Researcher: The target is a Rap1a immunity protein domain-containing protein from Enterobacterales, and the binder is an antibody Fv.

Target: MSGEKFLAAWLAKDNEQEQLKANMYLLGVMDATEGKSWCGYTVALPGSLRESIYSYFRKLPENRKKEAAVSLITEALAQDLPCKKGVQP

Starting design: VH: QITLKESGPTLVKPTQTLTLTCTFSGFSLPNYEDVDSWIRQPPGKALEWLASIDWLDRKHNNPSLKSRLTVTKDTSKNQVVLTMTNMDPVDTATYYCARIEHDFYSPTTKMIWGQGTLVTVSS VL: DIQMTQSPSSLSTSVGDRVTITCRASQDIRSLLAWYQQKPGKAPKLLIYAASTLESGVASRFSGSGSGTDFTFTISSLQPEDVATYFCQQNKLVALTFGQGTKLEIK

Structure prediction before any mutation:
Amino acid sequence: MSGEKFLAAWLAKDNEQEQLKANMYLLGVMDATEGKSWCGYTVALPGSLRESIYSYFRKLPENRKKEAAVSLITEALAQDLPCKKGVQP
Amino acid sequence: QITLKESGPTLVKPTQTLTLTCTFSGFSLPNYEDVDSWIRQPPGKALEWLASIDWLDRKHNNPSLKSRLTVTKDTSKNQVVLTMTNMDPVDTATYYCARIEHDFYSPTTKMIWGQGTLVTVSS
Amino acid sequence: DIQMTQSPSSLSTSVGDRVTITCRASQDIRSLLAWYQQKPGKAPKLLIYAASTLESGVASRFSGSGSGTDFTFTISSLQPEDVATYFCQQNKLVALTFGQGTKLEIK
Repeated sequence: MSGEKFLAAWLAKDNEQEQLKANMYLLGVMDATEGKSWCGYTVALPGSLRESIYSYFRKLPENRKKEAAVSLITEALAQDLPCKKGVQP
Repeated sequence: QITLKESGPTLVKPTQTLTLTCTFSGFSLPNYEDVDSWIRQPPGKALEWLASIDWLDRKHNNPSLKSRLTVTKDTSKNQVVLTMTNMDPVDTATYYCARIEHDFYSPTTKMIWGQGTLVTVSS
Repeated sequence: DIQMTQSPSSLSTSVGDRVTITCRASQDIRSLLAWYQQKPGKAPKLLIYAASTLESGVASRFSGSGSGTDFTFTISSLQPEDVATYFCQQNKLVALTFGQGTKLEIK
């Protein structure tokens, strides 16, 4: 899904089903990419990870929000919590 | 709404081992990323984080105390247990358990605190 | 580790006065900061989370602001029931850290 579609579902305040779908998508992305693109599952609190992603999306140019959500989430986490060896492409 | 309650001895002697139990009660929505923590506060002093156990049973101890601390979780009893060895009068404090939950409706972290239990270490 | 530096350590002022307490983090914590009120013999009570969001059921005279490393907590008009100690807390990392606290008194 696109970054803008993920963000819209994640912030769908009166739609718990959409927010749950977005959060389950996010958990899958974090589990699949931790230790490779970003590192910090054991040092950062879960709310910290989500706030980092939200903050990154708020500053993102509108044209980039159409990129794949998995790529944008990974960029946000890698910027905040890079792996020791600099895994980011 | 979940609630947390600390239980254990209120008076221990120097060199003894302290065991505190945090019991969770009530109902909450499923949370896949809970972190349960122990925090203490000496009288008139700042709060100090002691140890945490996460949803994968990974343990995190305050480095200044880590050889003295053991944290375990028993999900069948809804309990988290702190063991602290070689107690000393400087360890006199109120001991709190707390749960850190994420909010599906916002990218924020909230803590739910127990009421605390005062543990006095003296002869 | 993230050190939290809070000031002032104590404050004595009058009912109706504006109260300001500051907290500084040793590194960027974005908005991952909470403010607590603590009365003697009680657990900390959450007032503000995410630096500026008021907890449900908390009086609107309490507010917070800031991001990054510098944070401010404000009581717009001090009430007698606000006599307490106030703490900031970072929740970016599992290794939680707290400000030393500000003891607020009415003269």

Where do they meet?

Modeller: At the target's T42–L45 loop and nearby helices, which carry L27, R50 and D80. Binder residues are tagged HC or LC for heavy or light chain and numbered sequentially along each; untagged residues are the target's. All structures and effects here come from computation, with nothing measured in a lab.

Researcher: Each round mutates the parent, the best design so far. In which direction does LC L32T/K92Y push binding?

Modeller: Nowhere; predicted binding stays put. LC Y92 gives up lysine's salt bridge to D80 but rests against S48 and adds a backbone hydrogen bond to it. The shorter LC T32 only grazes S48 and E51, and LC R30 loses its E51 salt bridge. Gains and losses may cancel, and the parent stays.

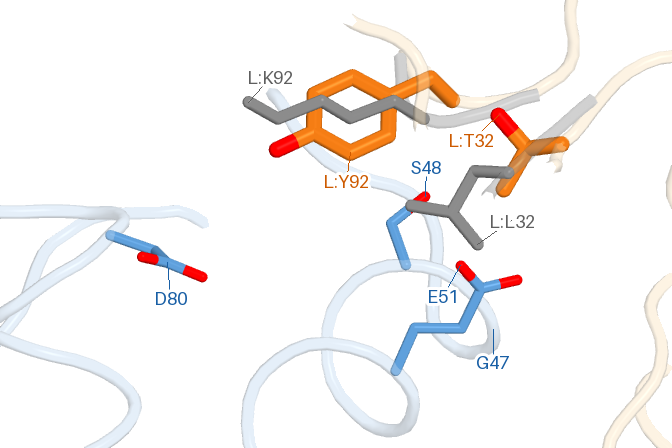
LC L32T/K92Y near S48, E51 and D80, with old side chains gray, new ones orange and target residues blue. Each close-up shows one of several predicted models, with close polar atoms joined by dashes; only those that persist from model to model count as bonds in the text.

Researcher: Is the interaction likely to be reinforced by HC I100W with LC L93M?

Modeller: No, it is predicted to be undermined. HC W100 reaches P46 as well as L45, and LC M93 settles against V43. These added contacts don't explain the decline.

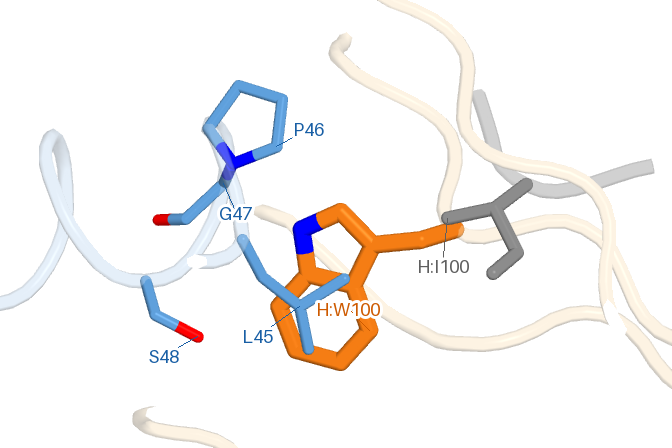
HC I100W beside L45 and P46.

Researcher: True or false: HC I100T with LC K92L would cost some binding.

Modeller: True, predicted binding is lost. HC T100 hardly reaches L45, which isoleucine covers, and LC L92 cannot pair with D80. The first round loses that salt bridge harmlessly, so I suspect the thinner hydrophobic contact at L45.

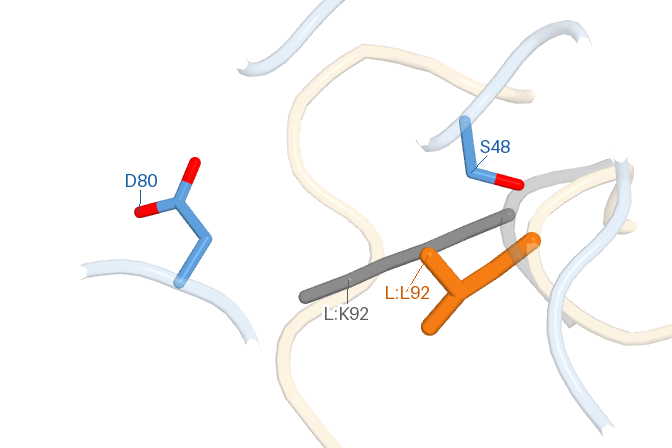
LC K92L beside S48 and D80.

Researcher: Does HC F104R with LC K92P do anything to binding at all?

Modeller: Yes, it greatly weakens modelled binding. HC R104 abandons phenylalanine's packing against L20 and N23 for a salt bridge to E16. LC P92 keeps the backbone bond to L45 but loses D80. Lost ring packing or a proline-constrained loop could be responsible.

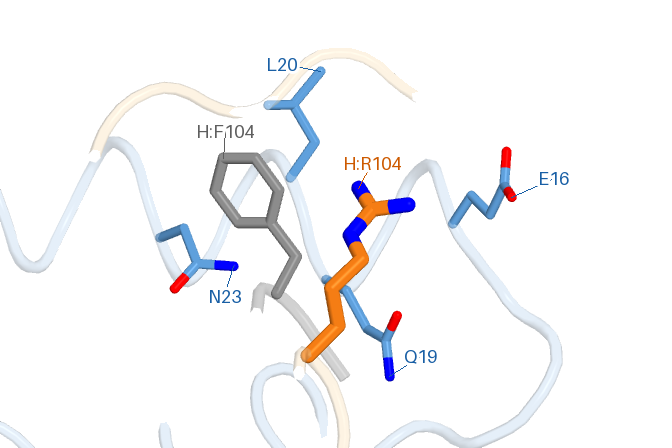
HC F104R with E16, L20 and N23.

Researcher: Would HC F104Y with LC N91M be a gain or a loss?

Modeller: A predicted gain, giving a new parent. HC Y104 keeps L20 and N23, extends to M24 and adds a backbone hydrogen bond to N23. Nearby, HC H102, HC Y105 and HC T109 gain hydrogen bonds too. LC M91 only brushes L45, which suggests a better-seated HC CDR3, though neither mutation is tested alone.

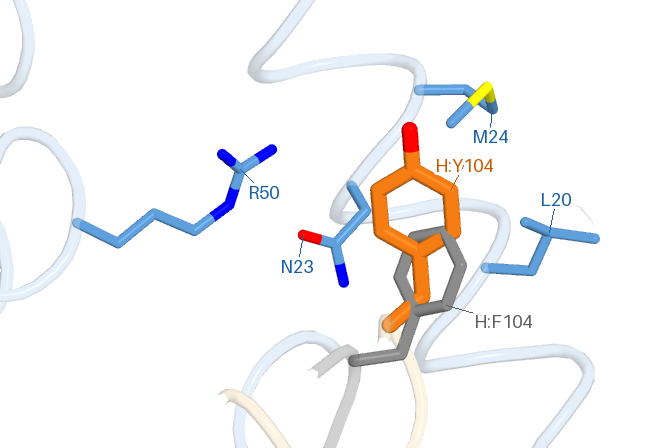
HC F104Y with L20, N23 and M24.

Researcher: Which way does HC H60S/P107F push binding?

Modeller: Upward, in the prediction, and both carry forward. HC S60 hydrogen-bonds to the T42 backbone, where histidine makes only glancing contact. HC F107 replaces a proline with no steady partner and lies against W10 and L11, hydrophobic residues that suit an aromatic ring.

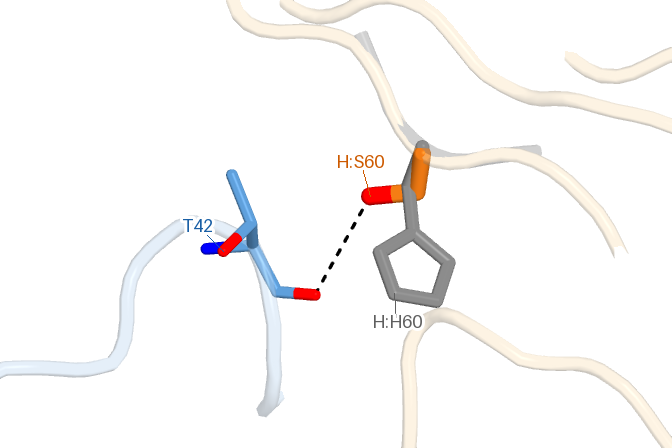
HC H60S beside T42.

Researcher: Is HC Y32F with LC V94L likely to reinforce the interaction?

Modeller: No, the pair is expected to undermine it. HC F32 keeps M24 and adds L20, while LC L94 retains valine's contacts along T42–L45. However, HC W55, HC R58 and HC S60 lose contacts with Y41 or T42, perhaps because the larger leucine shifts that loop.

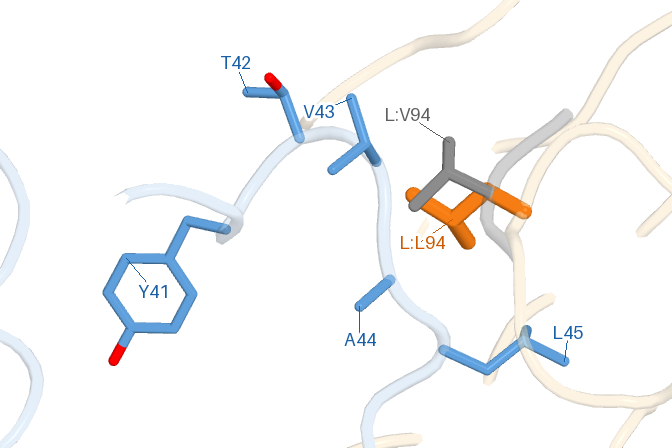
LC V94L along Y41–L45.

Researcher: True or false: HC Y104F with LC V94L would cost binding.

Modeller: True, modelled binding drops. HC F104 trades L20 and M24 for L27, and LC L94 stops packing against V43 and A44. HC S60 again loses its hydrogen bond. Two declines sharing LC V94L cast suspicion on it without isolating it.

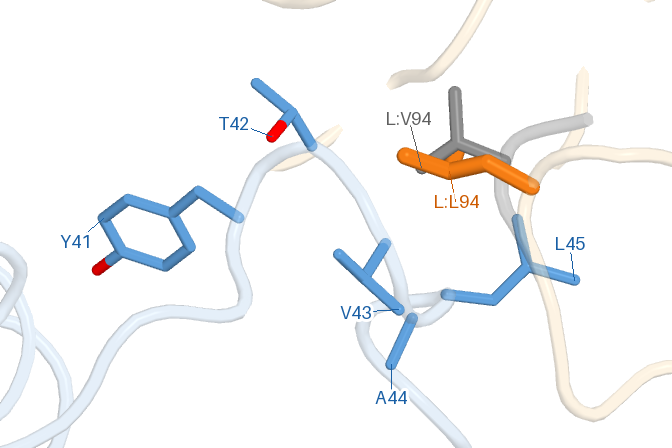
LC V94L with T42, V43, A44 and L45.

Researcher: Does HC D54N with LC K92W affect binding at all?

Modeller: Yes, it strengthens predicted binding, and this becomes the parent. HC N54 hydrogen-bonds to the Y41 backbone; its amide can donate a hydrogen where aspartate cannot. LC W92 keeps the backbone bond to L45, adds one to S48 and spreads its ring over S48 and E51. HC R58 also gains a salt bridge to E34. Either mutation may contribute.

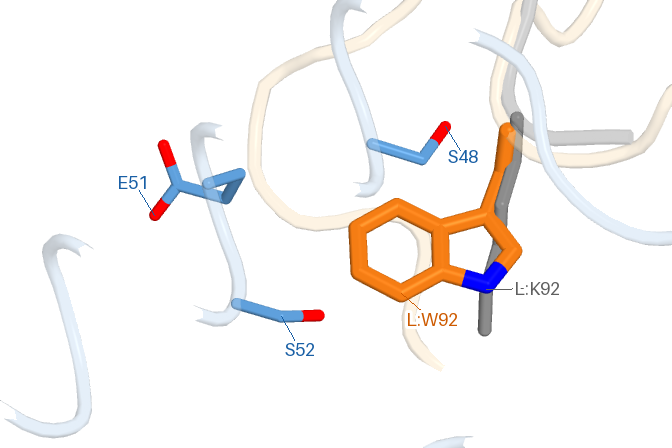
LC K92W beside S48, E51 and S52.

Researcher: Would LC R30Y/V94S be a gain or a loss?

Modeller: Neither, as computed, so the parent stays. LC Y30 swaps the D80 salt bridge for a hydrogen bond and still lies against E51. LC S94 replaces valine's packing with hydrogen bonds to the T42 and V43 backbone, apparently a fair exchange.

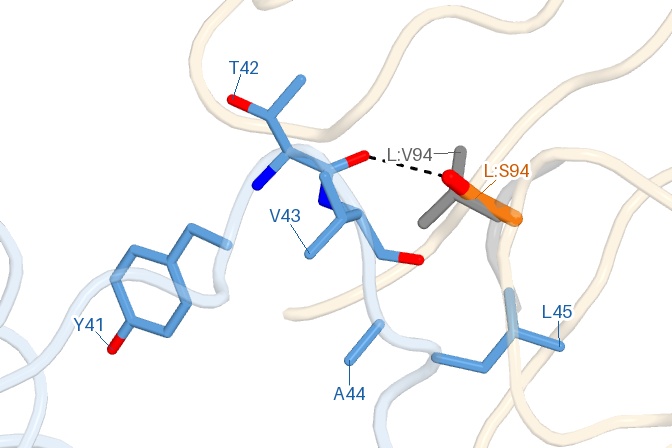
LC V94S along Y41–L45.

Researcher: In which direction does HC E33W/F107V move binding?

Modeller: Downward, by prediction. HC W33 adds contacts with L26 and M30 but forfeits the R50 salt bridge. HC V107 leaves W10 and L11 for R50. The new packing seemingly cannot replace the charge pair, the aromatic contact, or both.

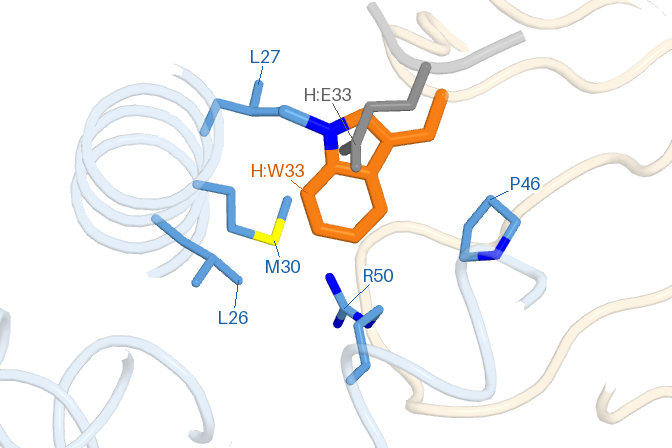
HC E33W among L26, L27, M30, P46 and R50.

Researcher: Is the interaction likely to be reinforced by HC I100V with LC M91V?

Modeller: No, it is predicted to be left as is. HC V100 still meets L45, so a smaller hydrophobic residue seems sufficient. LC V91 loses methionine's L45 packing and the backbone bond to S48 without evident net cost. Neither is kept.

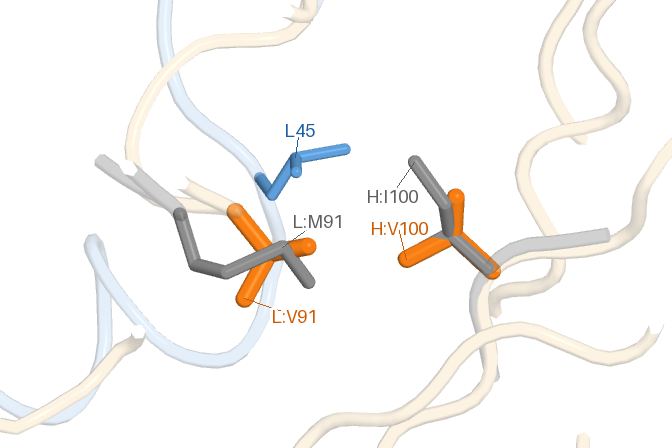
HC I100V and LC M91V around L45.

Researcher: True or false: HC Y104L/F107Y would sacrifice some binding.

Modeller: False; predicted binding is retained, and so is the parent. HC L104 loses M24 but holds N23, adding a backbone hydrogen bond. HC Y107 loses L11 but stays against W10 and hydrogen-bonds to its backbone. The new bonds may offset the reduced packing.

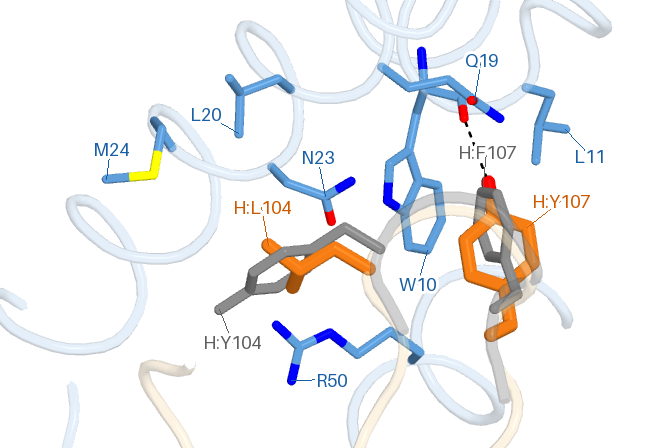
HC Y104L/F107Y with W10, L11, N23 and M24.

Researcher: Does HC E33V with LC V94Q do anything to binding?

Modeller: Yes, it sharply weakens computed binding. HC V33 keeps only P46, losing L27 and the R50 salt bridge. LC Q94 adds hydrogen bonds to the Y41 and A44 backbone, while HC S60 and HC T109 lose theirs. Both rounds removing HC E33 fare worse, suggesting its charge matters, though the longer glutamine may share the blame.

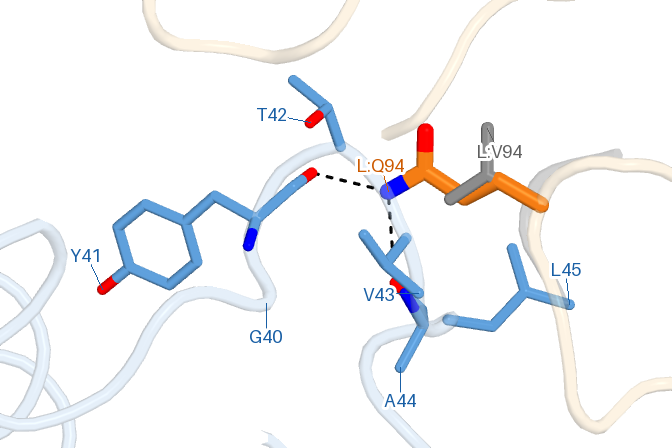
LC V94Q along G40–L45.

Researcher: Would HC Y104W with LC W92I be a gain or a loss?

Modeller: Neither one, in the prediction, and the parent stands. HC W104 adds L20 to N23 and M24. LC I92 loses E51 but preserves S48 packing and both backbone bonds, which may matter more than the ring itself.

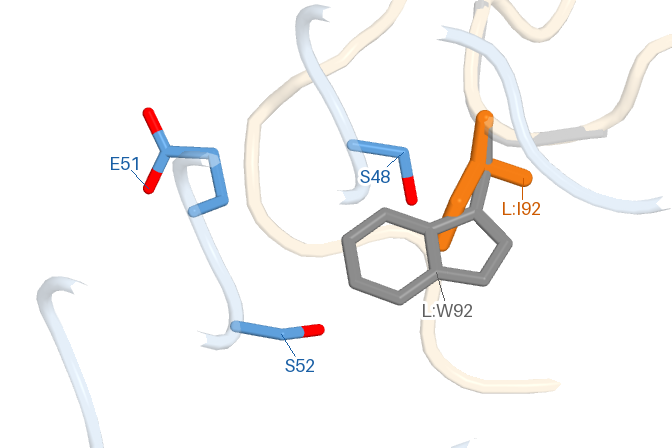
LC W92I beside S48, E51 and S52.

Researcher: Which way does LC R30Y/L93V push binding?

Modeller: Nowhere; modelled binding holds steady. LC Y30 again replaces the D80 salt bridge with a hydrogen bond, lying against E51, S55 and D80, while LC V93 meets V43 as leucine does. Arginine's charge looks dispensable, but neither mutation is kept.

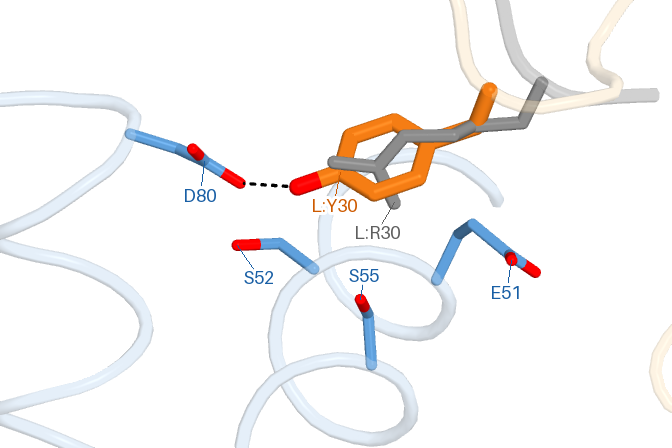
LC R30Y with E51, S55 and D80.

Researcher: Which design is best overall?

Modeller: The one carrying HC D54N/H60S/F104Y/P107F and LC N91M/K92W. It is predicted to bind far better than the start, with a confidently modelled interface.

Final design: VH: QITLKESGPTLVKPTQTLTLTCTFSGFSLPNYEDVDSWIRQPPGKALEWLASINWLDRKSNNPSLKSRLTVTKDTSKNQVVLTMTNMDPVDTATYYCARIEHDYYSFTTKMIWGQGTLVTVSS VL: DIQMTQSPSSLSTSVGDRVTITCRASQDIRSLLAWYQQKPGKAPKLLIYAASTLESGVASRFSGSGSGTDFTFTISSLQPEDVATYFCQQMWLVALTFGQGTKLEIK

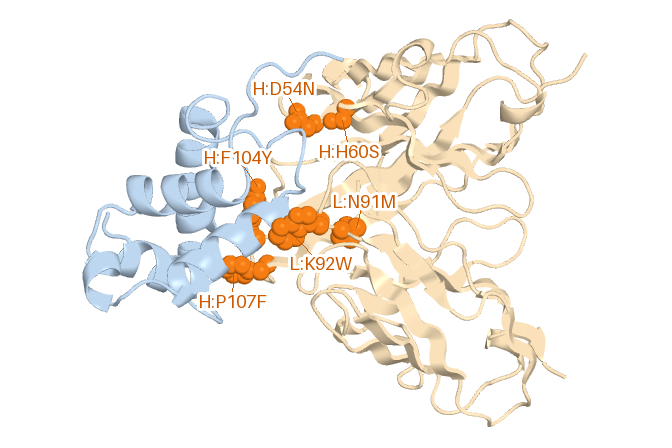
The final complex, with the target pale blue, the binder pale orange and mutated side chains as orange spheres.

Researcher: What does this target want from a binder?

Modeller: The predictions favor holding its Y41–L45 loop through backbone hydrogen bonds, with compact polar side chains at HC 54 and HC 60 and a small residue, valine or serine, at LC 94. They favor isoleucine or valine at HC 100 against L45, and a bulky residue at LC 92 covering S48.

On the helices, they favor glutamate at HC 33 facing R50, an aromatic ring at HC 107 against W10, and a large uncharged residue such as tyrosine at HC 104 beside N23. LC 30 accepts arginine or tyrosine.

They argue against removing HC E33, enlarging LC V94, putting threonine or tryptophan at HC 100, and combining HC R104 with LC P92. Since every mutation comes with a partner, each single-position preference remains an inference.